Q: What chemical problem does this site on the Erysipelothrix [ribosomal protein bS18]-alanine N-acetyltransferase pose for a nanobody?

The target sequence is: MIRRATQRDLIQIVGIDEKALNNHWSLQTYHDAINNDNYWFFISEEKALINGFVIVLNLDTEAEILQVAVLPQQQRQGIGTLLLNHVEQEMQYRGSMFLEVASNNVSARALYSHLGFEDIAVRHNYYDDGTAAHILRKDLK

The starting nanobody is: QLQLVESGGGLVQAGGSMRLSCAASRNILLNPVGWHRQAPGKQRELVAKIGPGATNYADSVKGRFTISRDNTKNTVYLQMNSLKVEDTAVYYCAAYISIRFEEYWGQGTQVTVSS

Predicted structure:
């Protein structure tokens, strides 16, 4: 089941961040995102267990996926796809979705390519280790 | 449109401190923001970057400069301590937004460190 995140979800969200992500956001950052109307913040939940989340900057006909994370032991079960499909539904299947992903994040890039995202640009030497960021776009139809 | 306005530059003696501000015209809570500088005759270089998860500094400023963010004011700060003549430059702030692959830059603020 996919629903909007609430403040009660913060502990589990931070837990997913710690287990699934290399670049950790603070609890305060997640708290602020939940309380800001410019963002959509959805969680995936099964039997009271949160197993993934997505944070989106919504700009009317354009959206930027800012964070997507799935518990490692629950990865490859389509949870990331369910979260992104829910974002497309919230956009009423109109407009464009954007995201950026590290060039060395092979699994995420494969997922996004499978979902119809295309590379439109590269930010060279974007991360501290010199890794590039790829900017991806998906047009909704 | 996102607009960025730098302030706080000026003249300061070596060893002194100065705080730069970068005010954004709209919410950039979760987007990376960087401070860059360009000294006379040199290429523009990243000084510090703050994102929702990480803060990064150039080696030349580590321990002396601190980047911070006040999300209630949509403002990013650069606190510069123990300033050196070599820190003399025009300082620019930039925000990185993936939509349409855009970078937004301020007009710059001059920092001059005198011996």
């Amino acid at each position: 089941m996919i629903r909007r995140a609430t403040q009660r979800d913060l502990i589990q969200i931070v837990g997913i961040d710690e287990k699934a992500l290399n670049n950790h956001w603070s609890l305060q950052t997640y708290h602020d995102a939940i309380n800001n109307d410019n963002y959509w913040f959805f969680i995936s939940e099964e039997k009271a267990l949160i197993n993934g989340f997505v944070i989106v900057l919504n700009l009317d006909t354009e959206a930027e996926i800012l964070q997507v994370a799935v518990l490692p032991q629950q990865q490859r079960q389509g949870i990331g796809t369910l979260l992104l499909n829910h974002v497309e539904q919230e956009m009423q299947y109109r407009g464009s979705m954007f995201l950026e992903v590290a060039s060395n994040n092979v699994s995420a890039r494969a997922l996004y390519s499978h979902l119809g995202f295309e590379d439109i640009a590269v930010r060279h030497n974007y991360y501290d280790d010199g890794t590039a960021a790829h900017i991806l776009r998906k047009d909704l139809k | 449109q996102l607009q960025l306005v730098e302030s706080g530059g000026g003249l300061v003696q070596a060893g002194g401190s100065m705080r730069l501000s970068c005010a954004a015209s709209r919410n950039i809570l979760l987007n990376p923001v960087g401070w860059h500088r360009q000294a006379p005759g040199k290429q523009r270089e990243l000084v510090a970057k703050i994102g929702p998860g990480a803060t990064n500094y150039a080696d030349s400023v580590k321990g002396r400069f601190t980047i911070s963010r006040d999300n209630t004011k949509n403002t990013v700060y650069l606190q510069m301590n123990s300033l050196k003549v070599e820190d003399t430059a025009v300082y620019y702030c930039a925000a990185y937004i993936s939509i349409r692959f855009e970078e937004y830059w301020g007009q710059g603020t001059q920092v001059t460190v005198s011996s």

A: The site mixes aromatic and aliphatic side chains with charged ones, so a binder must cover greasy surface while finding partners for the polar groups it shields from water. All structures and outcomes here are computed predictions, unverified by measurement. Numbering runs sequentially along each chain, without an antibody scheme.

Q: What are the binder substitutions Tyr96Leu and Glu103Gln likely to do to binding?

A: Likely diminish it, so the start is retained. In CDR3, Tyr96 rests against target Arg123 and Tyr126, and Glu103 forms a salt bridge with that arginine. The variant cannot be placed reliably; losing the ring, the charge or both may be responsible.

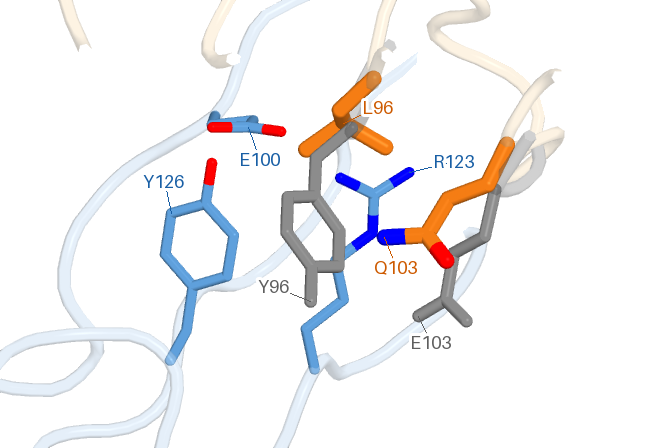
Tyr96Leu and Glu103Gln near target Arg123 and Tyr126, with old side chains gray, new ones orange and target residues blue. Here and below, any dashes link polar atoms that lie close in one sampled model; the text follows the consensus of the predictions, so the two can differ.

Q: What do Asn27Gln and Leu29Asn do?

A: They strengthen predicted binding and are carried forward. In CDR1, the longer Gln27 hydrogen-bonds to target Asn36 and Asn38 in place of Tyr39. Binder position 29 trades packing against target Asp32 and Tyr39 for a backbone hydrogen bond with Tyr39, and binder Pro52 gains one with target Thr29. Neither substitution can be credited alone.

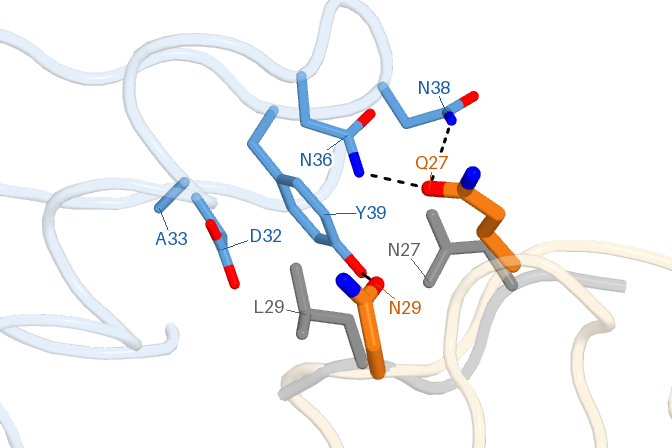
Asn27Gln and Leu29Asn beside target Asp32, Asn36, Asn38 and Tyr39.

Q: Would adding Ser98Thr and Phe101Gly make it bind better or worse?

A: Better, as modelled, giving a new best design so far. In CDR3, Thr98 loses serine's side-chain hydrogen bonds to target Glu64 and Glu100 but adds packing against target Phe98. Gly101 gives up the ring's contacts with target Ala121, Arg123 and Ile135. New backbone hydrogen bonds join binder Gly101 and Glu102 to Arg123, and binder Ile99 to Glu64, although CDR1 loses bonds to target Asn38 and Tyr39. Together, the substitutions may let the CDR3 backbone settle closer.

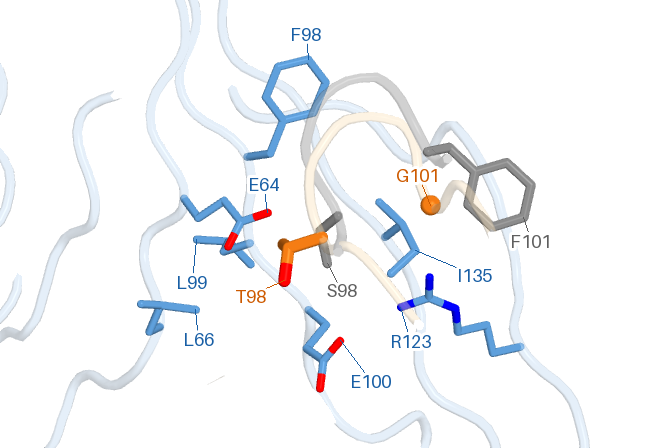
Ser98Thr and Phe101Gly among target Glu64, Phe98, Arg123 and Ile135.

Q: Would skipping Pro52Asn with Gly53Val mean missing a better binder?

A: No, predicted binding declines sharply. In CDR2, Pro52 lies against target Trp25 and shares a backbone hydrogen bond with target Thr29, while Gly53 grazes target His24, Trp25 and Ser26. No dependable pose emerges to show what replaces these contacts.

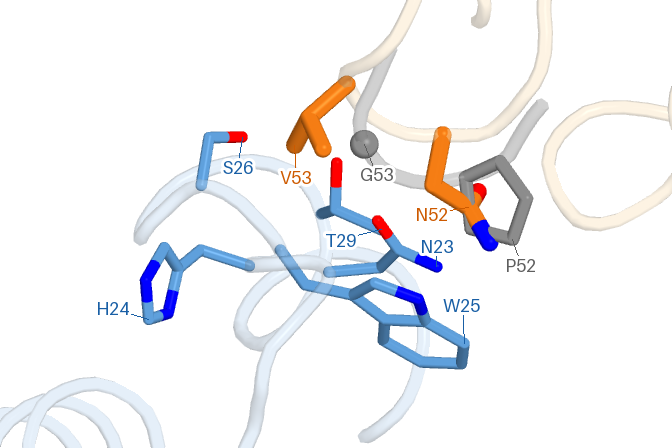
Pro52Asn and Gly53Val by target His24, Trp25, Ser26 and Thr29.

Q: How does Pro52Asn alone compare with the best design so far?

A: Its predicted affinity falls far short. Asn52 still meets target Trp25 and hydrogen-bonds with it and Tyr39, but the nanobody shifts, and binder Leu30 leaves target Trp25 and Leu66. Proline's rigid ring probably holds a loop shape that extra polar contacts cannot replace.

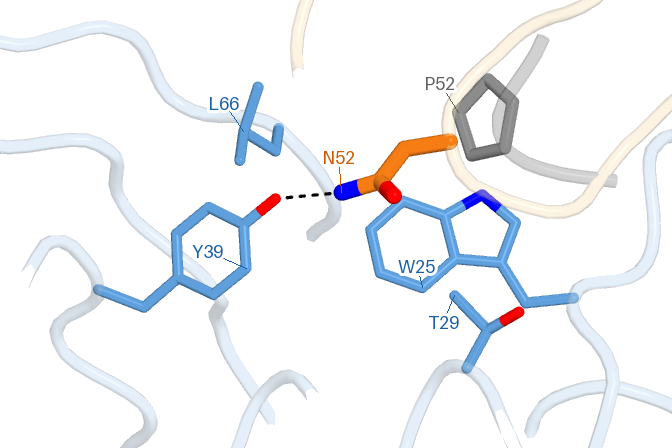
Pro52Asn with target Trp25, Thr29, Tyr39 and Leu66.

Q: What are Arg26Ser and Gly101Pro likely to do?

A: Likely diminish binding greatly. Arg26 in CDR1 only brushes target Leu57, Leu59 and Glu64, while the binder's Gly101 backbone bonds to target Arg123. Proline restricts the backbone and lacks an amide hydrogen, which might disturb that arrangement, but the pose is uncertain and either substitution could be responsible.

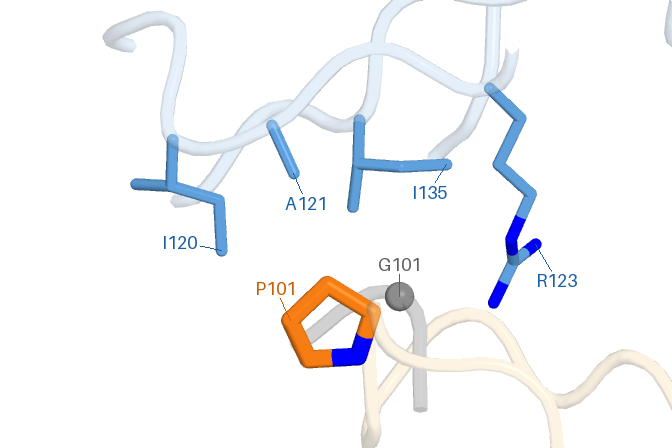
Gly101Pro near target Ala121, Arg123 and Ile135.

Q: What do Gly53His and Ile97Trp do?

A: They weaken predicted binding severely. Binder Gly53 sits at the edge of the target's Trp25 loop, and Ile97 in CDR3 makes a backbone hydrogen bond with target Arg123. Both replacements add bulk, so crowding is plausible, though there is no trustworthy pose to confirm it.

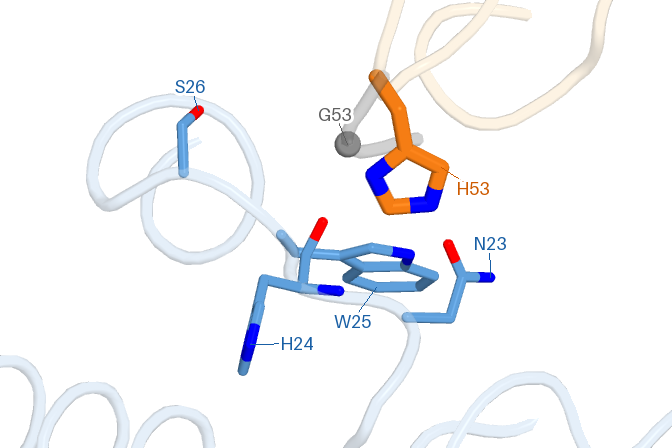
Gly53His beside target His24, Trp25 and Ser26.

Q: Would Ile97Leu with Arg100Met bind better or worse than the best design so far?

A: Much worse, by prediction. Leu97 loses the backbone bond to target Arg123 and only skims target Leu57. Met100, also in CDR3, lies against target Phe98 and Ile120 but cannot keep arginine's salt bridge to target Glu62. The nanobody moves, pulling its Leu30 off target Trp25 and Leu66, so the damage may extend beyond the edited loop.

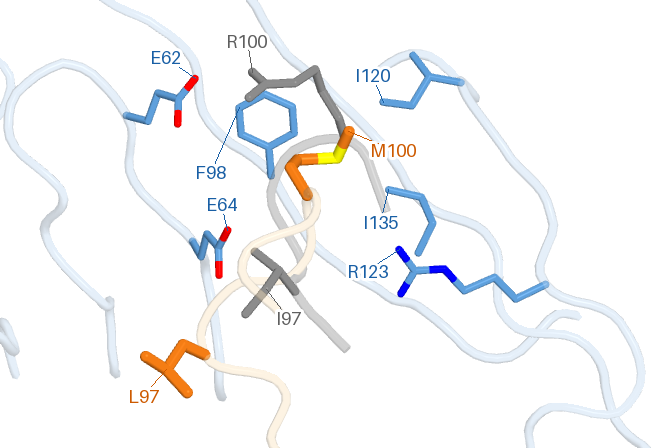
Ile97Leu and Arg100Met with target Glu62, Phe98, Ile120 and Arg123.

Q: If I leave out Gln27Tyr with Gly53Leu, do I miss a better binder?

A: No, expected binding drops steeply. Binder Gln27 hydrogen-bonds to target Asn36 and leans on Asn38, while binder Gly53 lies just off the target's Trp25 loop. The larger side chains may not fit, but the variant's placement is too uncertain to tell.

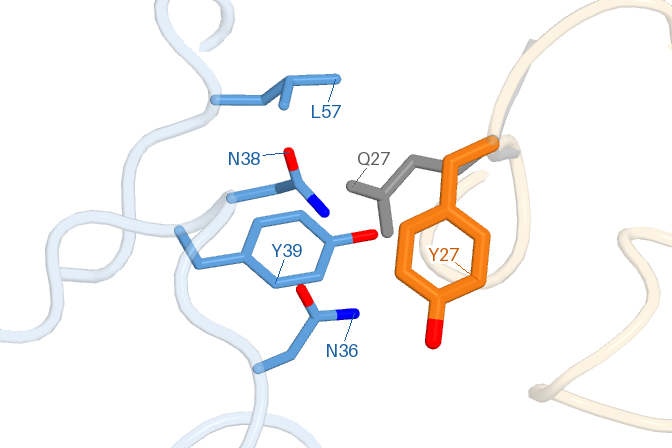
Gln27Tyr, laid onto the earlier design's pose, near target Asn36, Asn38 and Tyr39.

Q: How does Ala54Ser with Arg100Asn compare in affinity?

A: It closely matches the best design so far in the predictions and is not adopted. Position 54 in CDR2 has only a glancing contact with target Asp128 either way. Binder Asn100 loses the salt bridge to target Glu62 but stays against target Phe98, suggesting that the charge pair is dispensable here.

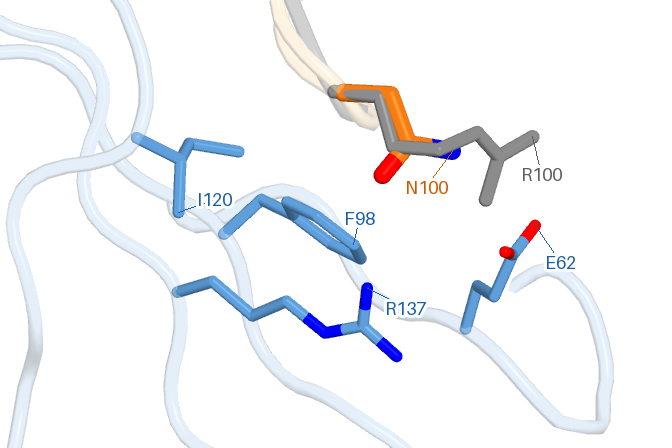
Arg100Asn beside target Glu62, Phe98 and Ile120.

Q: What's Glu102Tyr likely to do?

A: Likely diminish binding a great deal. Glu102 in CDR3 bonds to target Arg123 through the backbone, which tyrosine could in principle do too. The acid may favor that positive neighborhood or support the loop's shape, but without a reliable pose the cause stays open.

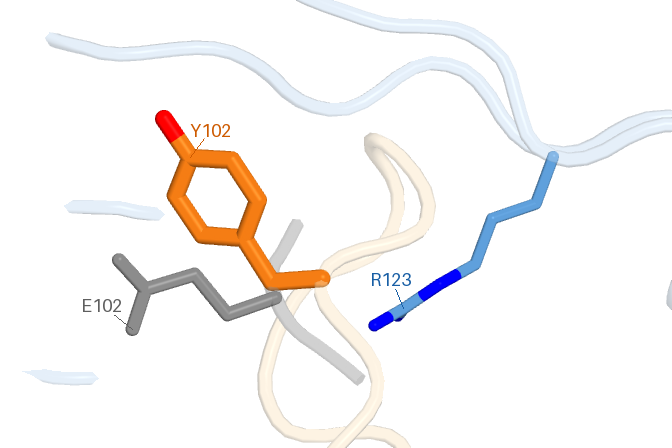
Glu102Tyr, laid onto the earlier design's pose, beside target Arg123.

Q: What do Gln27Gly and Asn31Val do?

A: They greatly weaken modelled binding. Gly27 exchanges contacts with target Asn36 and Asn38 for a backbone bond to Tyr39. Val31, also in CDR1, cannot reproduce asparagine's hydrogen bond to target Glu64 and scarcely reaches target Leu57 and Leu66. Binder Lys49 also loses its bond to the backbone of target Tyr126. New contacts from binder Arg26 and Asn29 apparently fail to compensate.

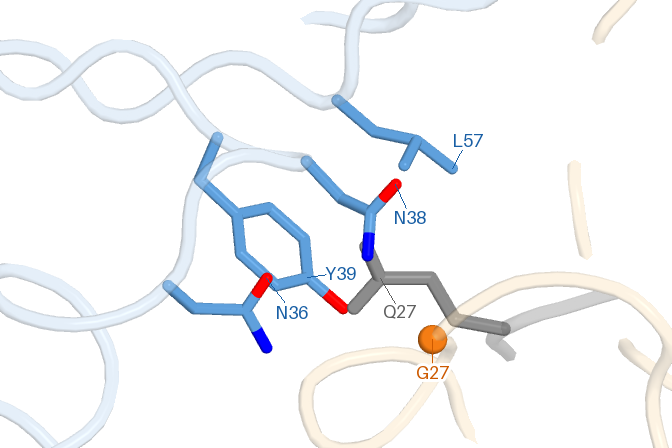
Gln27Gly near target Asn36, Asn38, Tyr39 and Leu57.

Q: Would Asn29His bind better or worse than the best design so far?

A: Worse, as computed. Both side chains make only marginal contact with target Asn36 and Tyr39, and binder Asn56 even gains packing against target Asp128. The contacts do not explain the decline.

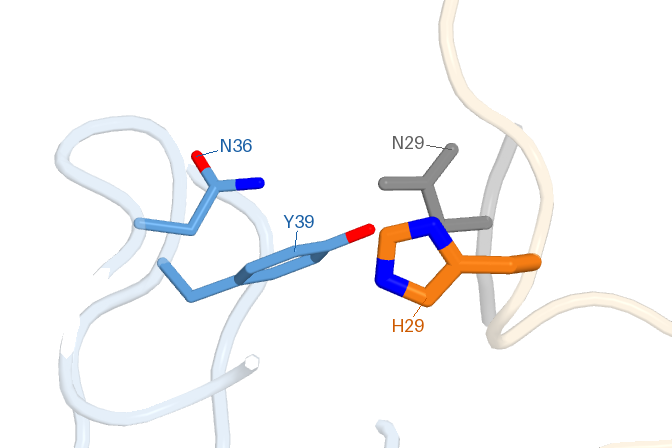
Asn29His beside target Asn36 and Tyr39.

Q: Would omitting Pro32Leu with Tyr96Phe cost me a better binder?

A: No, predicted binding is far weaker. Pro32 in CDR1 lightly touches target Tyr126, against which binder Tyr96 rests. Phenylalanine keeps the ring, so the missing hydroxyl or the replaced proline might matter, but no convincing pose is available and the effects cannot be separated.

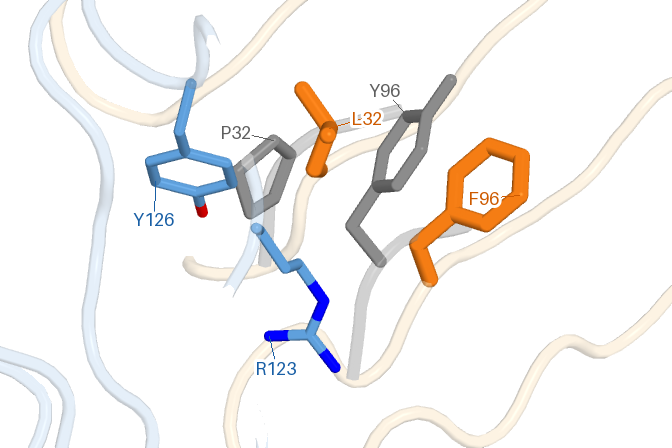
Pro32Leu and Tyr96Phe near target Arg123 and Tyr126.

Q: How does Gln27Asn with Asn29Ala compare?

A: Its expected affinity is about the same, so the best design so far stands. Binder Asn27 switches from target Asn36 and Asn38 to bonding with and resting on Tyr39, which binder Ala29 hardly reaches. One set of amide contacts seems to stand in for the other.

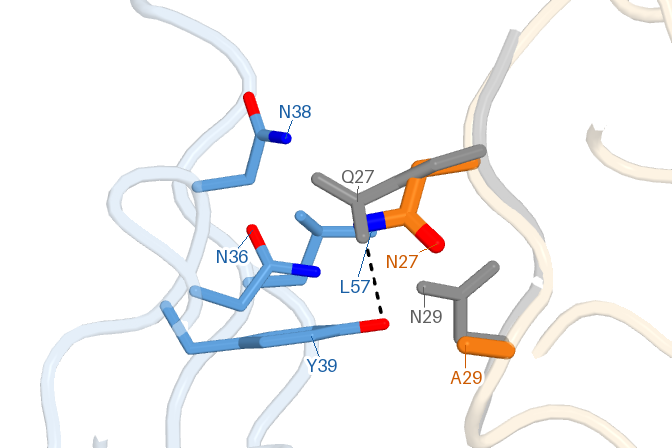
Gln27Asn and Asn29Ala with target Asn36, Asn38 and Tyr39.

Q: What are Tyr96Gln and Arg100Val likely to do?

A: Likely reduce binding sharply. Binder Gln96 retains little of the ring's contact with target Tyr126. Val100 stays on target Phe98 and gains a backbone bond to target Glu64, but loses the Glu62 salt bridge. The nanobody repositions, breaking its Asn31 and Lys49 hydrogen bonds. Since the bridge appears dispensable in the Arg100Asn candidate, the lost ring is a reasonable but unproven suspect.

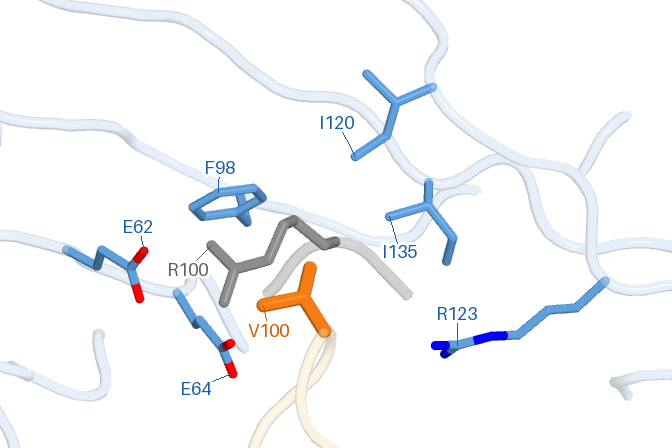
Arg100Val among target Glu62, Glu64 and Phe98.

Q: What do Asn56His and Tyr96Trp do?

A: They weaken computed binding by a wide margin. Asn56 in CDR2 hydrogen-bonds to target Asp128, and binder Tyr96 sits against target Tyr126. Larger replacements may fit this target loop poorly, though the variant has no dependable pose to inspect.

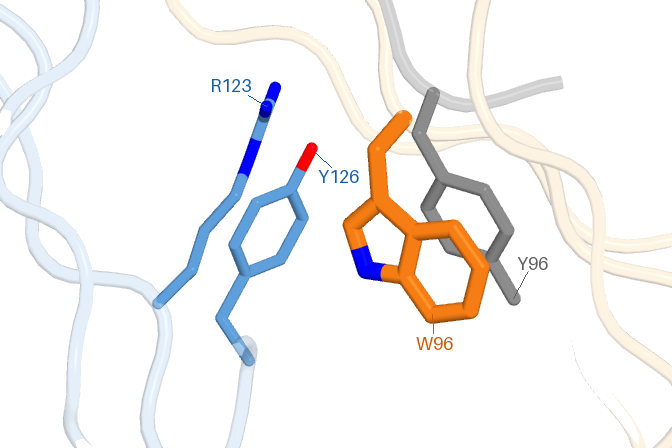
Tyr96Trp beside target Arg123 and Tyr126.

Q: Would Asn29Gln bind better or worse than the best design so far?

A: Better, by prediction, and it is kept. Binder Asn29 only grazes target Asn36 and Tyr39, whereas Gln29 settles against Tyr39. The extra methylene probably supplies flexible reach that asparagine, alanine and the stiffer histidine lack.

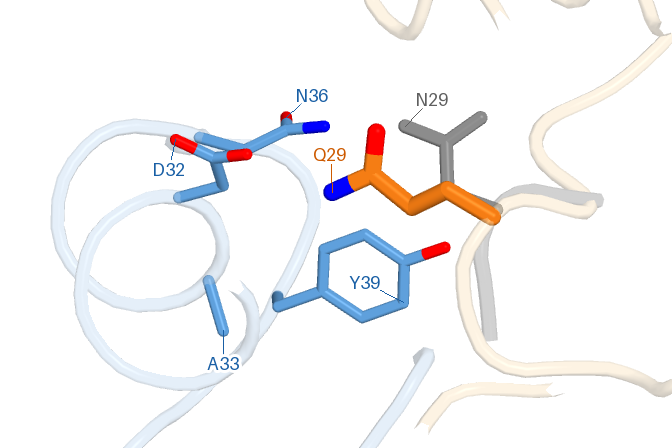
Asn29Gln near target Asp32, Asn36 and Tyr39.

Q: Which candidate is best overall?

A: The one carrying Asn27Gln, Leu29Gln, Ser98Thr and Phe101Gly relative to the start. It is predicted to bind far better than the start, with a confidently modelled interface.

Its sequence is: QLQLVESGGGLVQAGGSMRLSCAASRQIQLNPVGWHRQAPGKQRELVAKIGPGATNYADSVKGRFTISRDNTKNTVYLQMNSLKVEDTAVYYCAAYITIRGEEYWGQGTQVTVSS

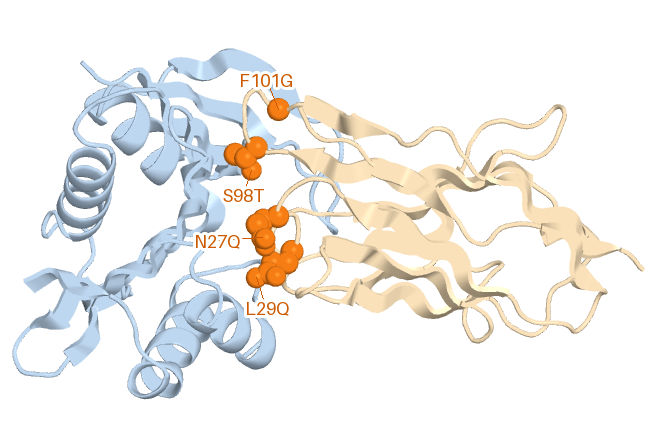
The whole final complex, with the target pale blue, the binder pale orange and side chains that differ from the start as orange spheres.

Q: What does this target want from a binder?

A: The predictions favor a CDR3 that makes backbone hydrogen bonds, from Thr98 and Ile99 to target Glu64 and from Ile97, Gly101 and Glu102 to target Arg123. Threonine at 98 and glycine at 101 are favored as a pair. In CDR1, they favor an amide at 27, glutamine at 29 against target Tyr39, and hydrophobic Leu30 on target Trp25, Tyr39 and Leu66, with binder Arg26 and Asn31 partnering target Glu64. In CDR2, they favor proline at 52 against Trp25, while Lys49 and Asn56 bond to target Tyr126 and Asp128.

Binder positions 54 and 100 tolerate serine and asparagine together. The predictions argue directly against Pro52Asn, Glu102Tyr and Asn29His. They also discourage enlarging Gly53 or replacing Tyr96 or Ile97, although that evidence comes only from paired substitutions.